# Changing a nanobody against an Erwiniaceae type VI secretion protein

The target is a type VI secretion protein from Erwiniaceae.

Target sequence: MKKFLMLFALTLSPAALAITPPVPDSFKQPQIFSNWLLNRCAGKASTDKAFTNDAFKSASAWLEVSHLPVEAFSDGDKLINAYLKMNLTGSVTGNFNMMKCTLLSQSQDAEALYNKYKK

Starting nanobody, numbered sequentially along the chain: QVQLVETGGGLVQPGGSLKLSCAASGSTVSNLLMGWYRQAPGKQRELVATMTLSGSAKSEDSVKGRFTISRDNAKNTVYLQMNSLKPEDTAVYYCNAFDAASPSGAYWGQGTQVTVSS

Modelled complex:
Amino acid sequence: MKKFLMLFALTLSPAALAITPPVPDSFKQPQIFSNWLLNRCAGKASTDKAFTNDAFKSASAWLEVSHLPVEAFSDGDKLINAYLKMNLTGSVTGNFNMMKCTLLSQSQDAEALYNKYKK
Amino acid sequence: QVQLVETGGGLVQPGGSLKLSCAASGSTVSNLLMGWYRQAPGKQRELVATMTLSGSAKSEDSVKGRFTISRDNAKNTVYLQMNSLKPEDTAVYYCNAFDAASPSGAYWGQGTQVTVSS
Repeated sequence: MKKFLMLFALTLSPAALAITPPVPDSFKQPQIFSNWLLNRCAGKASTDKAFTNDAFKSASAWLEVSHLPVEAFSDGDKLINAYLKMNLTGSVTGNFNMMKCTLLSQSQDAEALYNKYKK
Repeated sequence: QVQLVETGGGLVQPGGSLKLSCAASGSTVSNLLMGWYRQAPGKQRELVATMTLSGSAKSEDSVKGRFTISRDNAKNTVYLQMNSLKPEDTAVYYCNAFDAASPSGAYWGQGTQVTVSS
């Protein structure tokens, strides 16, 4: 008498988050430049080598799809340096370098720089 | 530090061709956003062509179809092939680079003269 024992294993898979990330070259040119400024600024502000490498590579991916000339990025570095030197004060002590980079990327200064070098 | 040296300029007849070279040292050209610029007498300097980090070439509308930028990673050199040259292409041609891999970014060559004349 051979009874075949069927073991039904109930596998509970966690629900995977489905993501559909946008591609960099689908962004408009002003936003591409703002994203470059954000990532470049983050890399220039950090002393952690692994983070700096990642930030510069991320910025370079945005630069790859930019239509701006080399001068825009050279002047972008000057604008980044100016933002990183400013003093932000508040109730929490710190340099707030990521806030500076966010403010820069959303700024009228960034928009003016883009408009200077766009065709 | 990055150094850029342009060569290949000269005198050419209208309809002729030249190939400019920009030899880079101090960084790998695949880490550089590179461009060719030109400046005619009494004019502002203008972008002519760009080589992206991945090696994609783009020519500006004023020279599209006539000028082609290219890159040779083994020689660490960027080129500008100039065809169907016109007298209005007469200028000093400059190579420029932005070093995307370092916090210090922009470099220029000394330029090479291109003269298109009969």

All structures here are computed, and every shift in binding is a prediction rather than a measurement.

Round 1. A change is made to the binder: tryptophan in place of Phe98. The predicted outcome for binding is a decline. This CDR3 phenylalanine nestles among the target's helical residues Trp36, Arg40, Leu63, Phe73, Ser74 and Asp77. The variant cannot be placed reliably, perhaps because a double ring is too wide for the pocket.

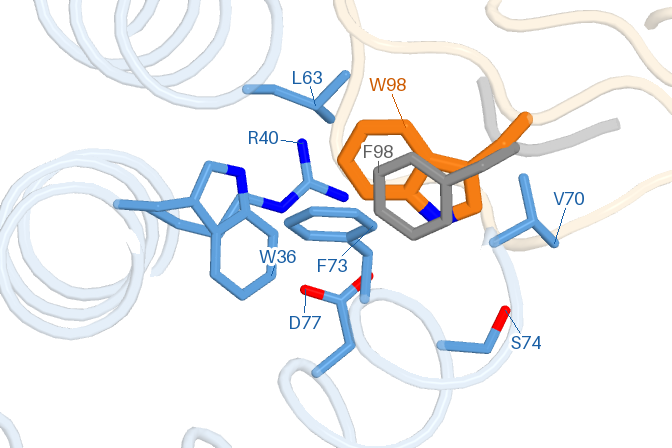
Tryptophan in place of Phe98 near Trp36, Arg40 and Phe73, with the old side chain gray, the new one orange and target residues blue. These views use one predicted model apiece and draw its polar contacts as dashes; the description keeps to bonds found in a majority of the models.

Round 2. Should tryptophan be adopted in place of Ala97, the target is expected to be held more weakly. The CDR3 alanine only grazes the target's Val70, and the variant's pose is uncertain. So much added bulk may disturb the base of the loop.

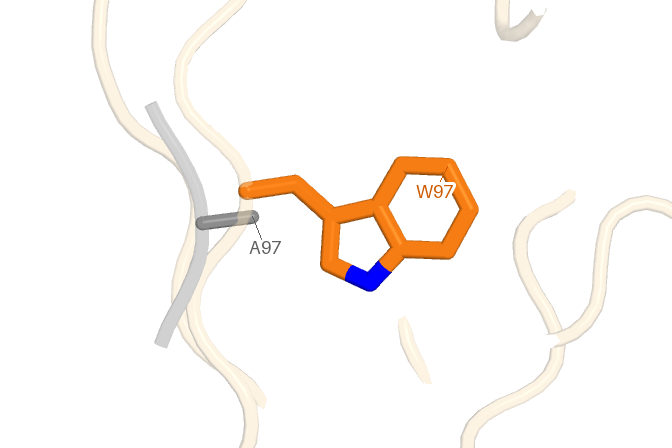
Tryptophan in place of Ala97, with no target residue near enough to draw.

Round 3. With isoleucine in place of Leu33, affinity is estimated to be lower than that of the running best. This CDR1 leucine rests against the target's hydrophobic Leu63, Val70 and Phe73. Isoleucine is just as nonpolar but yields no dependable pose, suggesting that shape matters here.

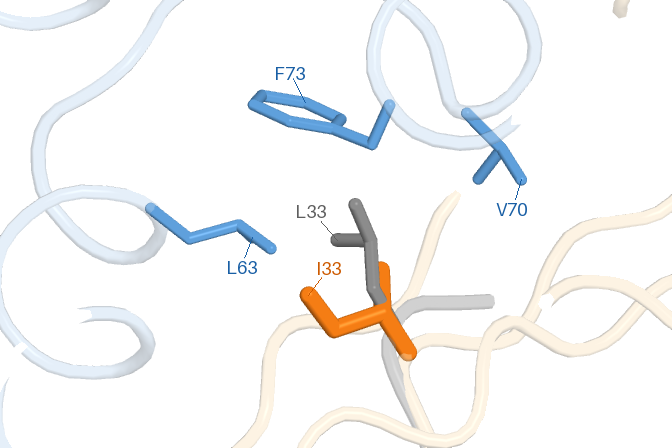
Isoleucine in place of Leu33, beside the target's Leu63, Val70 and Phe73.

Round 4. With valine in place of Leu33, predicted binding persists about unchanged. The shorter side chain keeps the target's Leu63 and Val70 but no longer reaches Phe73, a contact that seems dispensable. Valine branches near the backbone as isoleucine does, so branching alone cannot explain round 3. Leucine stays.

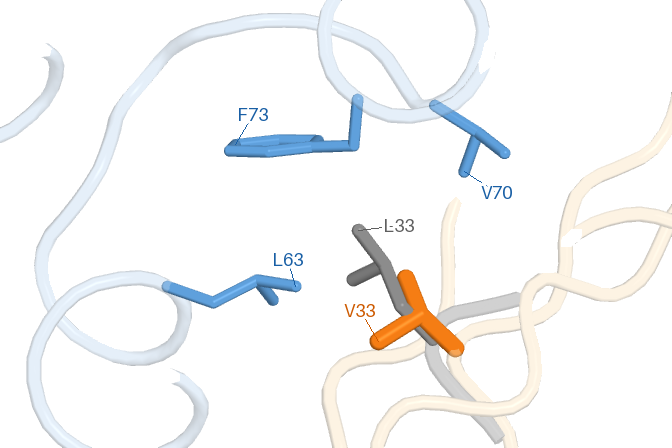
Valine in place of Leu33, with the target's Leu63, Val70 and Phe73.

Round 5. The binder receives arginine in place of Phe98, and the computed outcome is a decline in binding. No convincing arrangement replaces the ring's packing. A positive charge plausibly sits badly among hydrophobic residues and beside the target's Arg40, even with its Asp77 nearby.

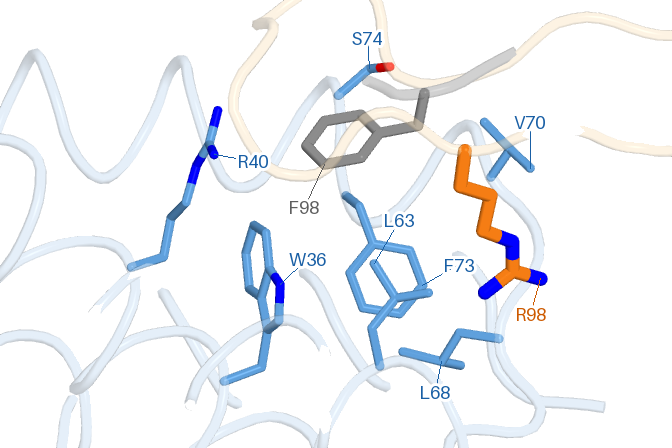
Arginine in place of Phe98, among the target's Trp36, Arg40, Leu63 and Phe73.

Round 6. Should serine be adopted in place of Asp99, a weaker hold on the target is predicted. The CDR3 aspartate has only glancing contact with the target's Arg40, yet without it the pose becomes doubtful. It may shape the loop or offer a favorable charge, but the contacts do not settle this.

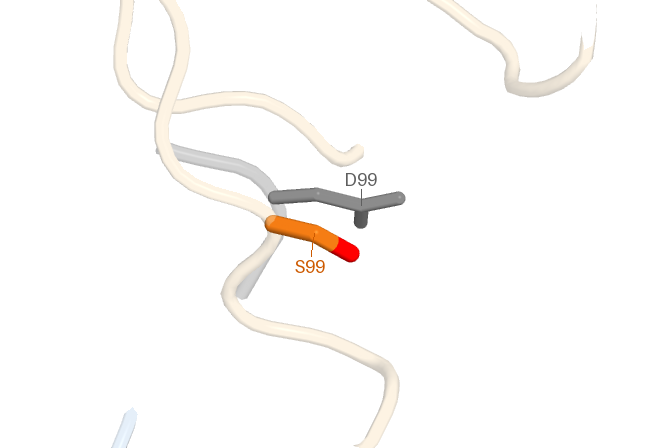
Serine in place of Asp99, with no target residue within drawing range.

Round 7. The variant with histidine in place of Ser54 has an estimated affinity below that of the running best. In CDR2, the serine hydrogen-bonds to the target's Glu64 through both backbone and side chain. Histidine leaves the complex poorly defined, possibly because its ring cannot reproduce that close geometry.

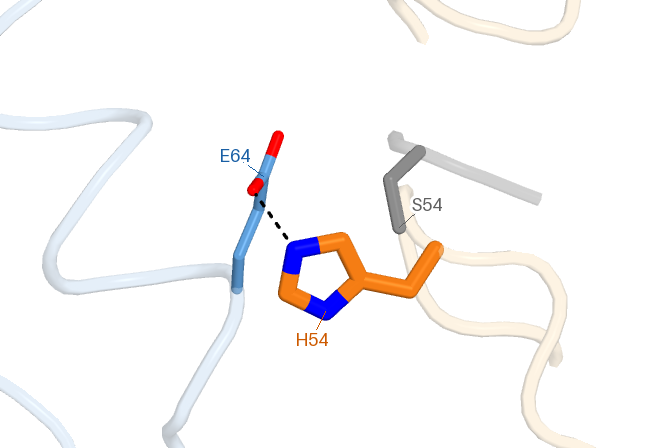
Histidine in place of Ser54, next to the target's Glu64.

Round 8. With phenylalanine in place of Leu53, modelled binding deteriorates. This CDR2 leucine lies against Ser60 and Leu63 on a target helix. The variant finds no clear placement, and a rigid, flat ring may fit that surface less well.

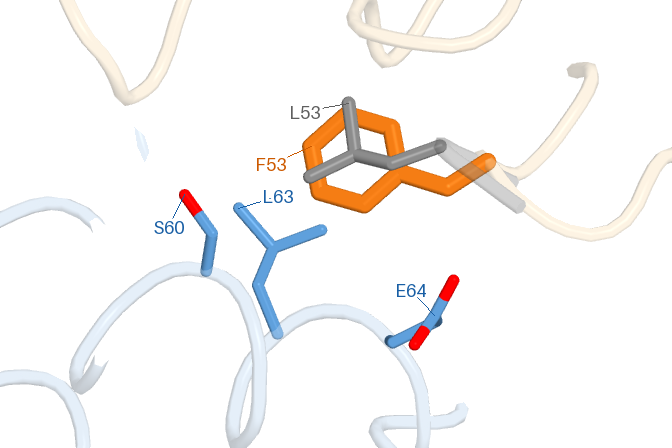
Phenylalanine in place of Leu53, near the target's Ser60, Leu63 and Glu64.

Round 9. The change is tyrosine in place of Phe98, and the predicted outcome is an improvement in binding. The ring still packs against the target's Trp36, Leu63, Phe73, Ser74 and Asp77, and the residue now hydrogen-bonds to Arg40 and Asp77. The added hydroxyl appears to satisfy the pocket's charged residues while the ring serves its hydrophobic ones. This variant becomes the running best.

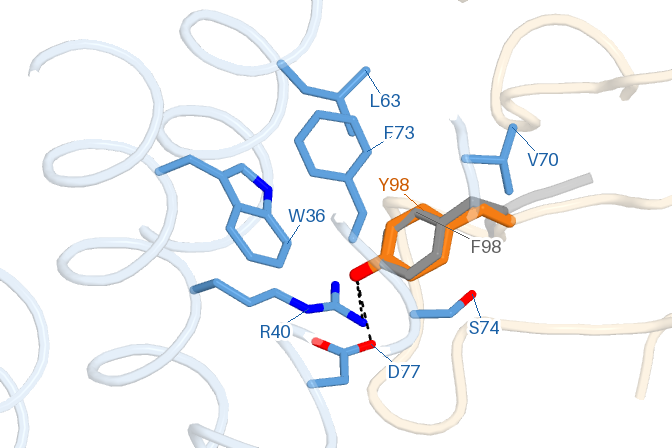
Tyrosine in place of Phe98, among the target's Trp36, Arg40, Phe73 and Asp77.

Round 10. Should serine be adopted in place of Asp99, now alongside the binder's Tyr98, the target is expected to be held far more weakly. The aspartate again merely brushes the target's Arg40, and the variant again lacks a trustworthy pose. The repeat suggests a role that direct contacts do not reveal.

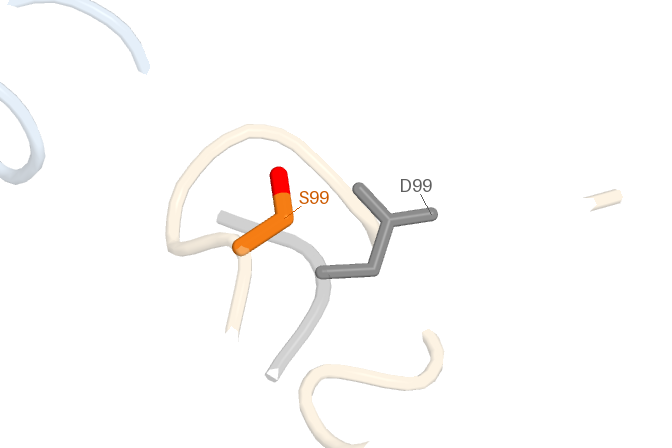
Serine in place of Asp99 in the Tyr98 design, with no target residue close enough to show.

Round 11. With isoleucine in place of Thr52, affinity is estimated to be far below that of the running best. The CDR2 threonine hydrogen-bonds to the target's Glu64, and the variant has no settled position. Isoleucine may put a nonpolar group beside that carboxylate without gaining a contact in return.

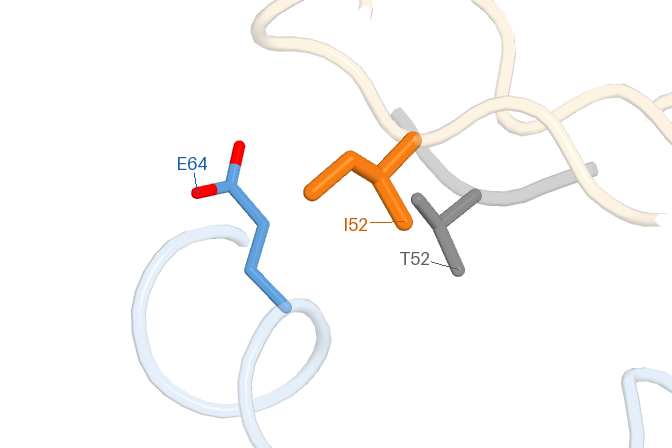
Isoleucine in place of Thr52, beside the target's Glu64.

Round 12. With asparagine in place of Tyr98, predicted binding deteriorates sharply. The tyrosine's packing and hydrogen bonds give way to an unreliable pose. Although asparagine can form hydrogen bonds, it is probably too short and polar to fill the pocket by the target's Trp36 and Phe73.

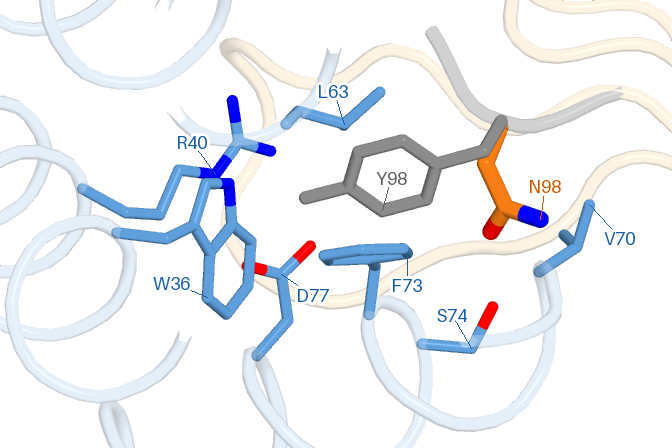
Asparagine in place of Tyr98, laid onto the earlier design's pose near the target's Trp36, Arg40, Phe73 and Asp77.

Round 13. The binder takes histidine in place of Leu33, and the computed outcome is a large decline in binding. The variant cannot be positioned with any certainty. A polar ring seems a poor partner for the target's Leu63, Val70 and Phe73, against which the leucine packs.

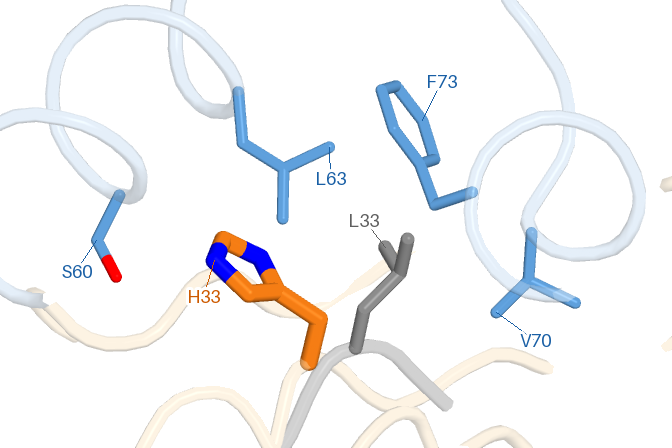
Histidine in place of Leu33, near the target's Leu63, Val70 and Phe73.

Round 14. Should tryptophan be adopted in place of Gly105, a much weaker hold is predicted. This CDR3 glycine just skims the target's Arg40 and Asp77, and no credible complex emerges with tryptophan. The position may lack room, or the loop may need glycine's flexibility.

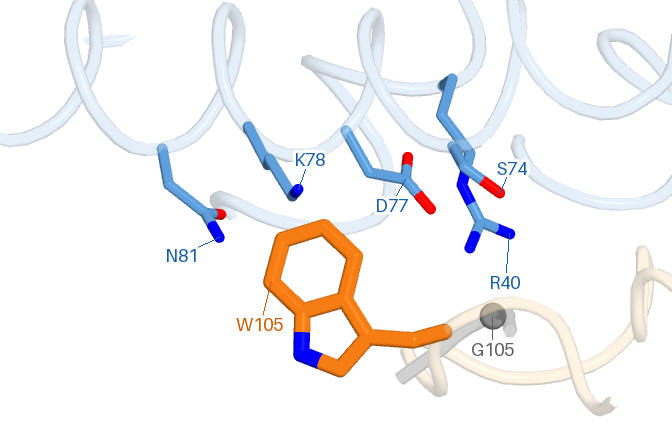
Tryptophan in place of Gly105, near the target's Arg40, Ser74 and Asp77.

Round 15. With valine in place of Asn96, affinity is estimated to be higher than that of the running best. The CDR3 asparagine hardly meets the target's Val70, whereas valine packs against it, a natural hydrophobic pairing. Elsewhere, the binder's Arg45 gains a salt bridge to the target's Glu71, its Leu47 packs against Pro69, and its Leu53 against Glu64. The binder also loses hydrogen bonds from Ser54 to the target's Glu64 and from the Pro103 backbone to Lys44. The benefit may therefore partly reflect a resettling of the interface. Val96 joins Tyr98 in the running best.

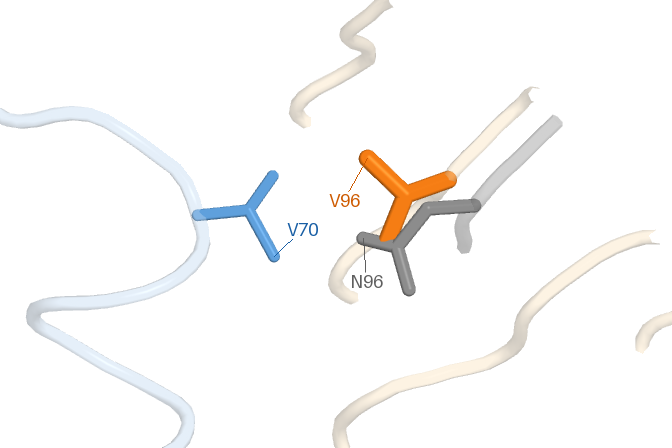
Valine in place of Asn96, beside the target's Val70.

Round 16. With phenylalanine in place of Ala100, modelled binding deteriorates greatly. The CDR3 alanine tucks against the target's Ala59 and Ser60 while its backbone hydrogen-bonds to Arg40. The variant's placement is unclear, and a large ring would plausibly push the loop away from this snug spot.

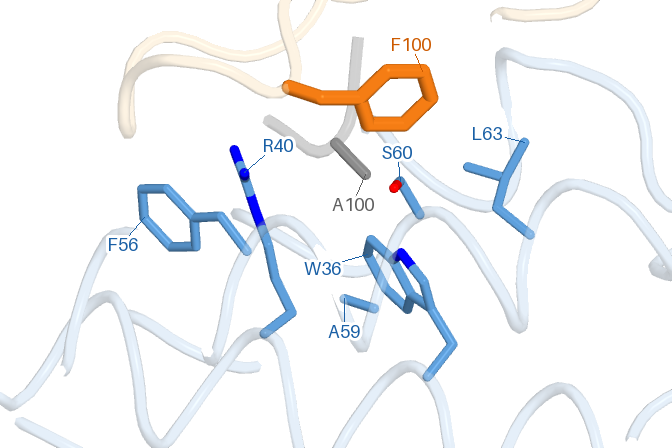
Phenylalanine in place of Ala100, near the target's Arg40, Ala59 and Ser60.

Round 17. The change is aspartate in place of Gly105, and the predicted outcome is a steep decline in binding. Where glycine makes little contact, aspartate hydrogen-bonds to the target's Ser74 but also comes close to the like-charged Asp77. The binder's Thr52 and Leu53 backbone gain hydrogen bonds to the target's Glu64, and Leu53 shifts its packing from Glu64 to Ser60. The binder's Arg45 loses its salt bridge to Glu71, and its Ala100 leaves the target's Ala59. Repulsion may outweigh the new bonds, though the tryptophan result suggests that side chains may be unwelcome here more generally.

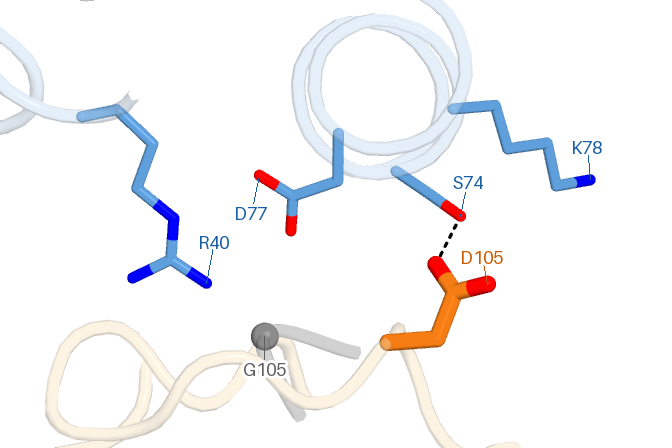
Aspartate in place of Gly105, near the target's Ser74 and Asp77.

Round 18. Should tyrosine be adopted in place of Thr52, the target is expected to be held more tightly. In the running best, the threonine no longer bonds to the target's Glu64 and only brushes Ser66. Tyrosine extends to a target loop, packing against His67 and Leu68 and hydrogen-bonding to the His67 backbone. That reach and polar tip may be what isoleucine lacks, although the two are tested in different backgrounds. Tyr52 is carried forward.

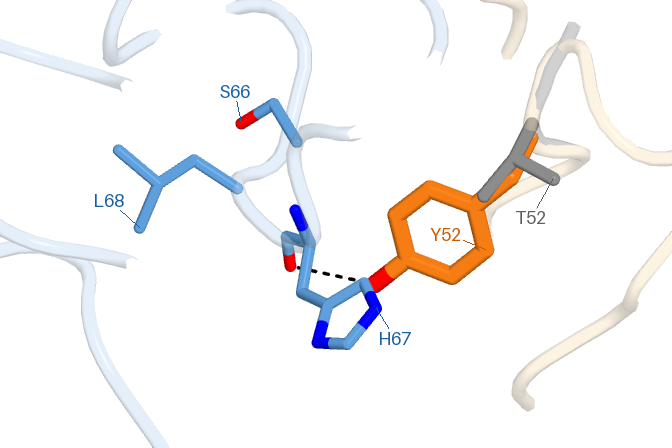
Tyrosine in place of Thr52, beside the target's Ser66, His67 and Leu68.

Round 19. With leucine in place of Tyr98, affinity is estimated to be far lower than that of the running best. Tyrosine packs against the target's Trp36, Leu63, Val70, Phe73 and Asp77 and hydrogen-bonds to Arg40 and Asp77. Leucine produces no firm pose, so hydrophobicity without the ring and hydroxyl seems insufficient.

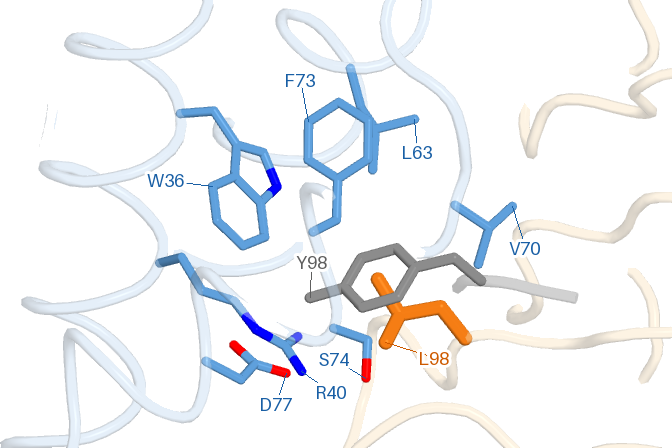
Leucine in place of Tyr98, among the target's Trp36, Arg40, Phe73 and Asp77.

The best design overall carries Tyr52, Val96 and Tyr98. It is predicted to bind far better than the starting nanobody, and its interface is modelled with confidence.

Final sequence: QVQLVETGGGLVQPGGSLKLSCAASGSTVSNLLMGWYRQAPGKQRELVATMYLSGSAKSEDSVKGRFTISRDNAKNTVYLQMNSLKPEDTAVYYCVAYDAASPSGAYWGQGTQVTVSS

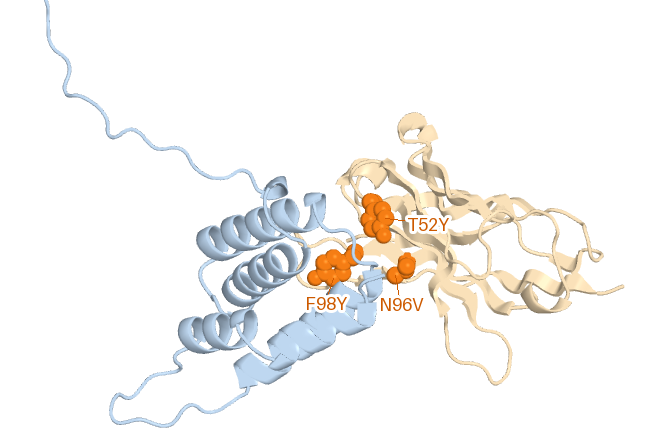
The whole final complex, with the target pale blue, the binder pale orange and the side chains that differ from the start as orange spheres.

The predictions favor a binder centered on tyrosine at position 98, with its ring in the pocket formed by the target's Trp36, Leu63, Val70 and Phe73 and its hydroxyl available to Arg40 and Asp77. Around it they favor compact aliphatic side chains: valine at 96 against the target's Val70, leucine or valine at 33 on the same hydrophobic patch, and leucine at 53 against Leu63 and Glu64. A tyrosine at 52 extends the interface to the target's His67 and Leu68. The CDR3 backbone supplies hydrogen bonds to the target's Arg40 and Ser60, while framework residues Tyr37 and Leu47 meet its Glu71 and Pro69, respectively.

The predictions also favor keeping the binder's small Ser54, Ala97, Ala100 and Gly105, along with Asp99 despite its slight contact. They argue against bulky rings at those small positions or at 53, a negative charge beside the target's Asp77, isoleucine at 33 or 52, and histidine at 33. At 98, they disfavor side chains that are wider, positively charged or lacking an aromatic ring.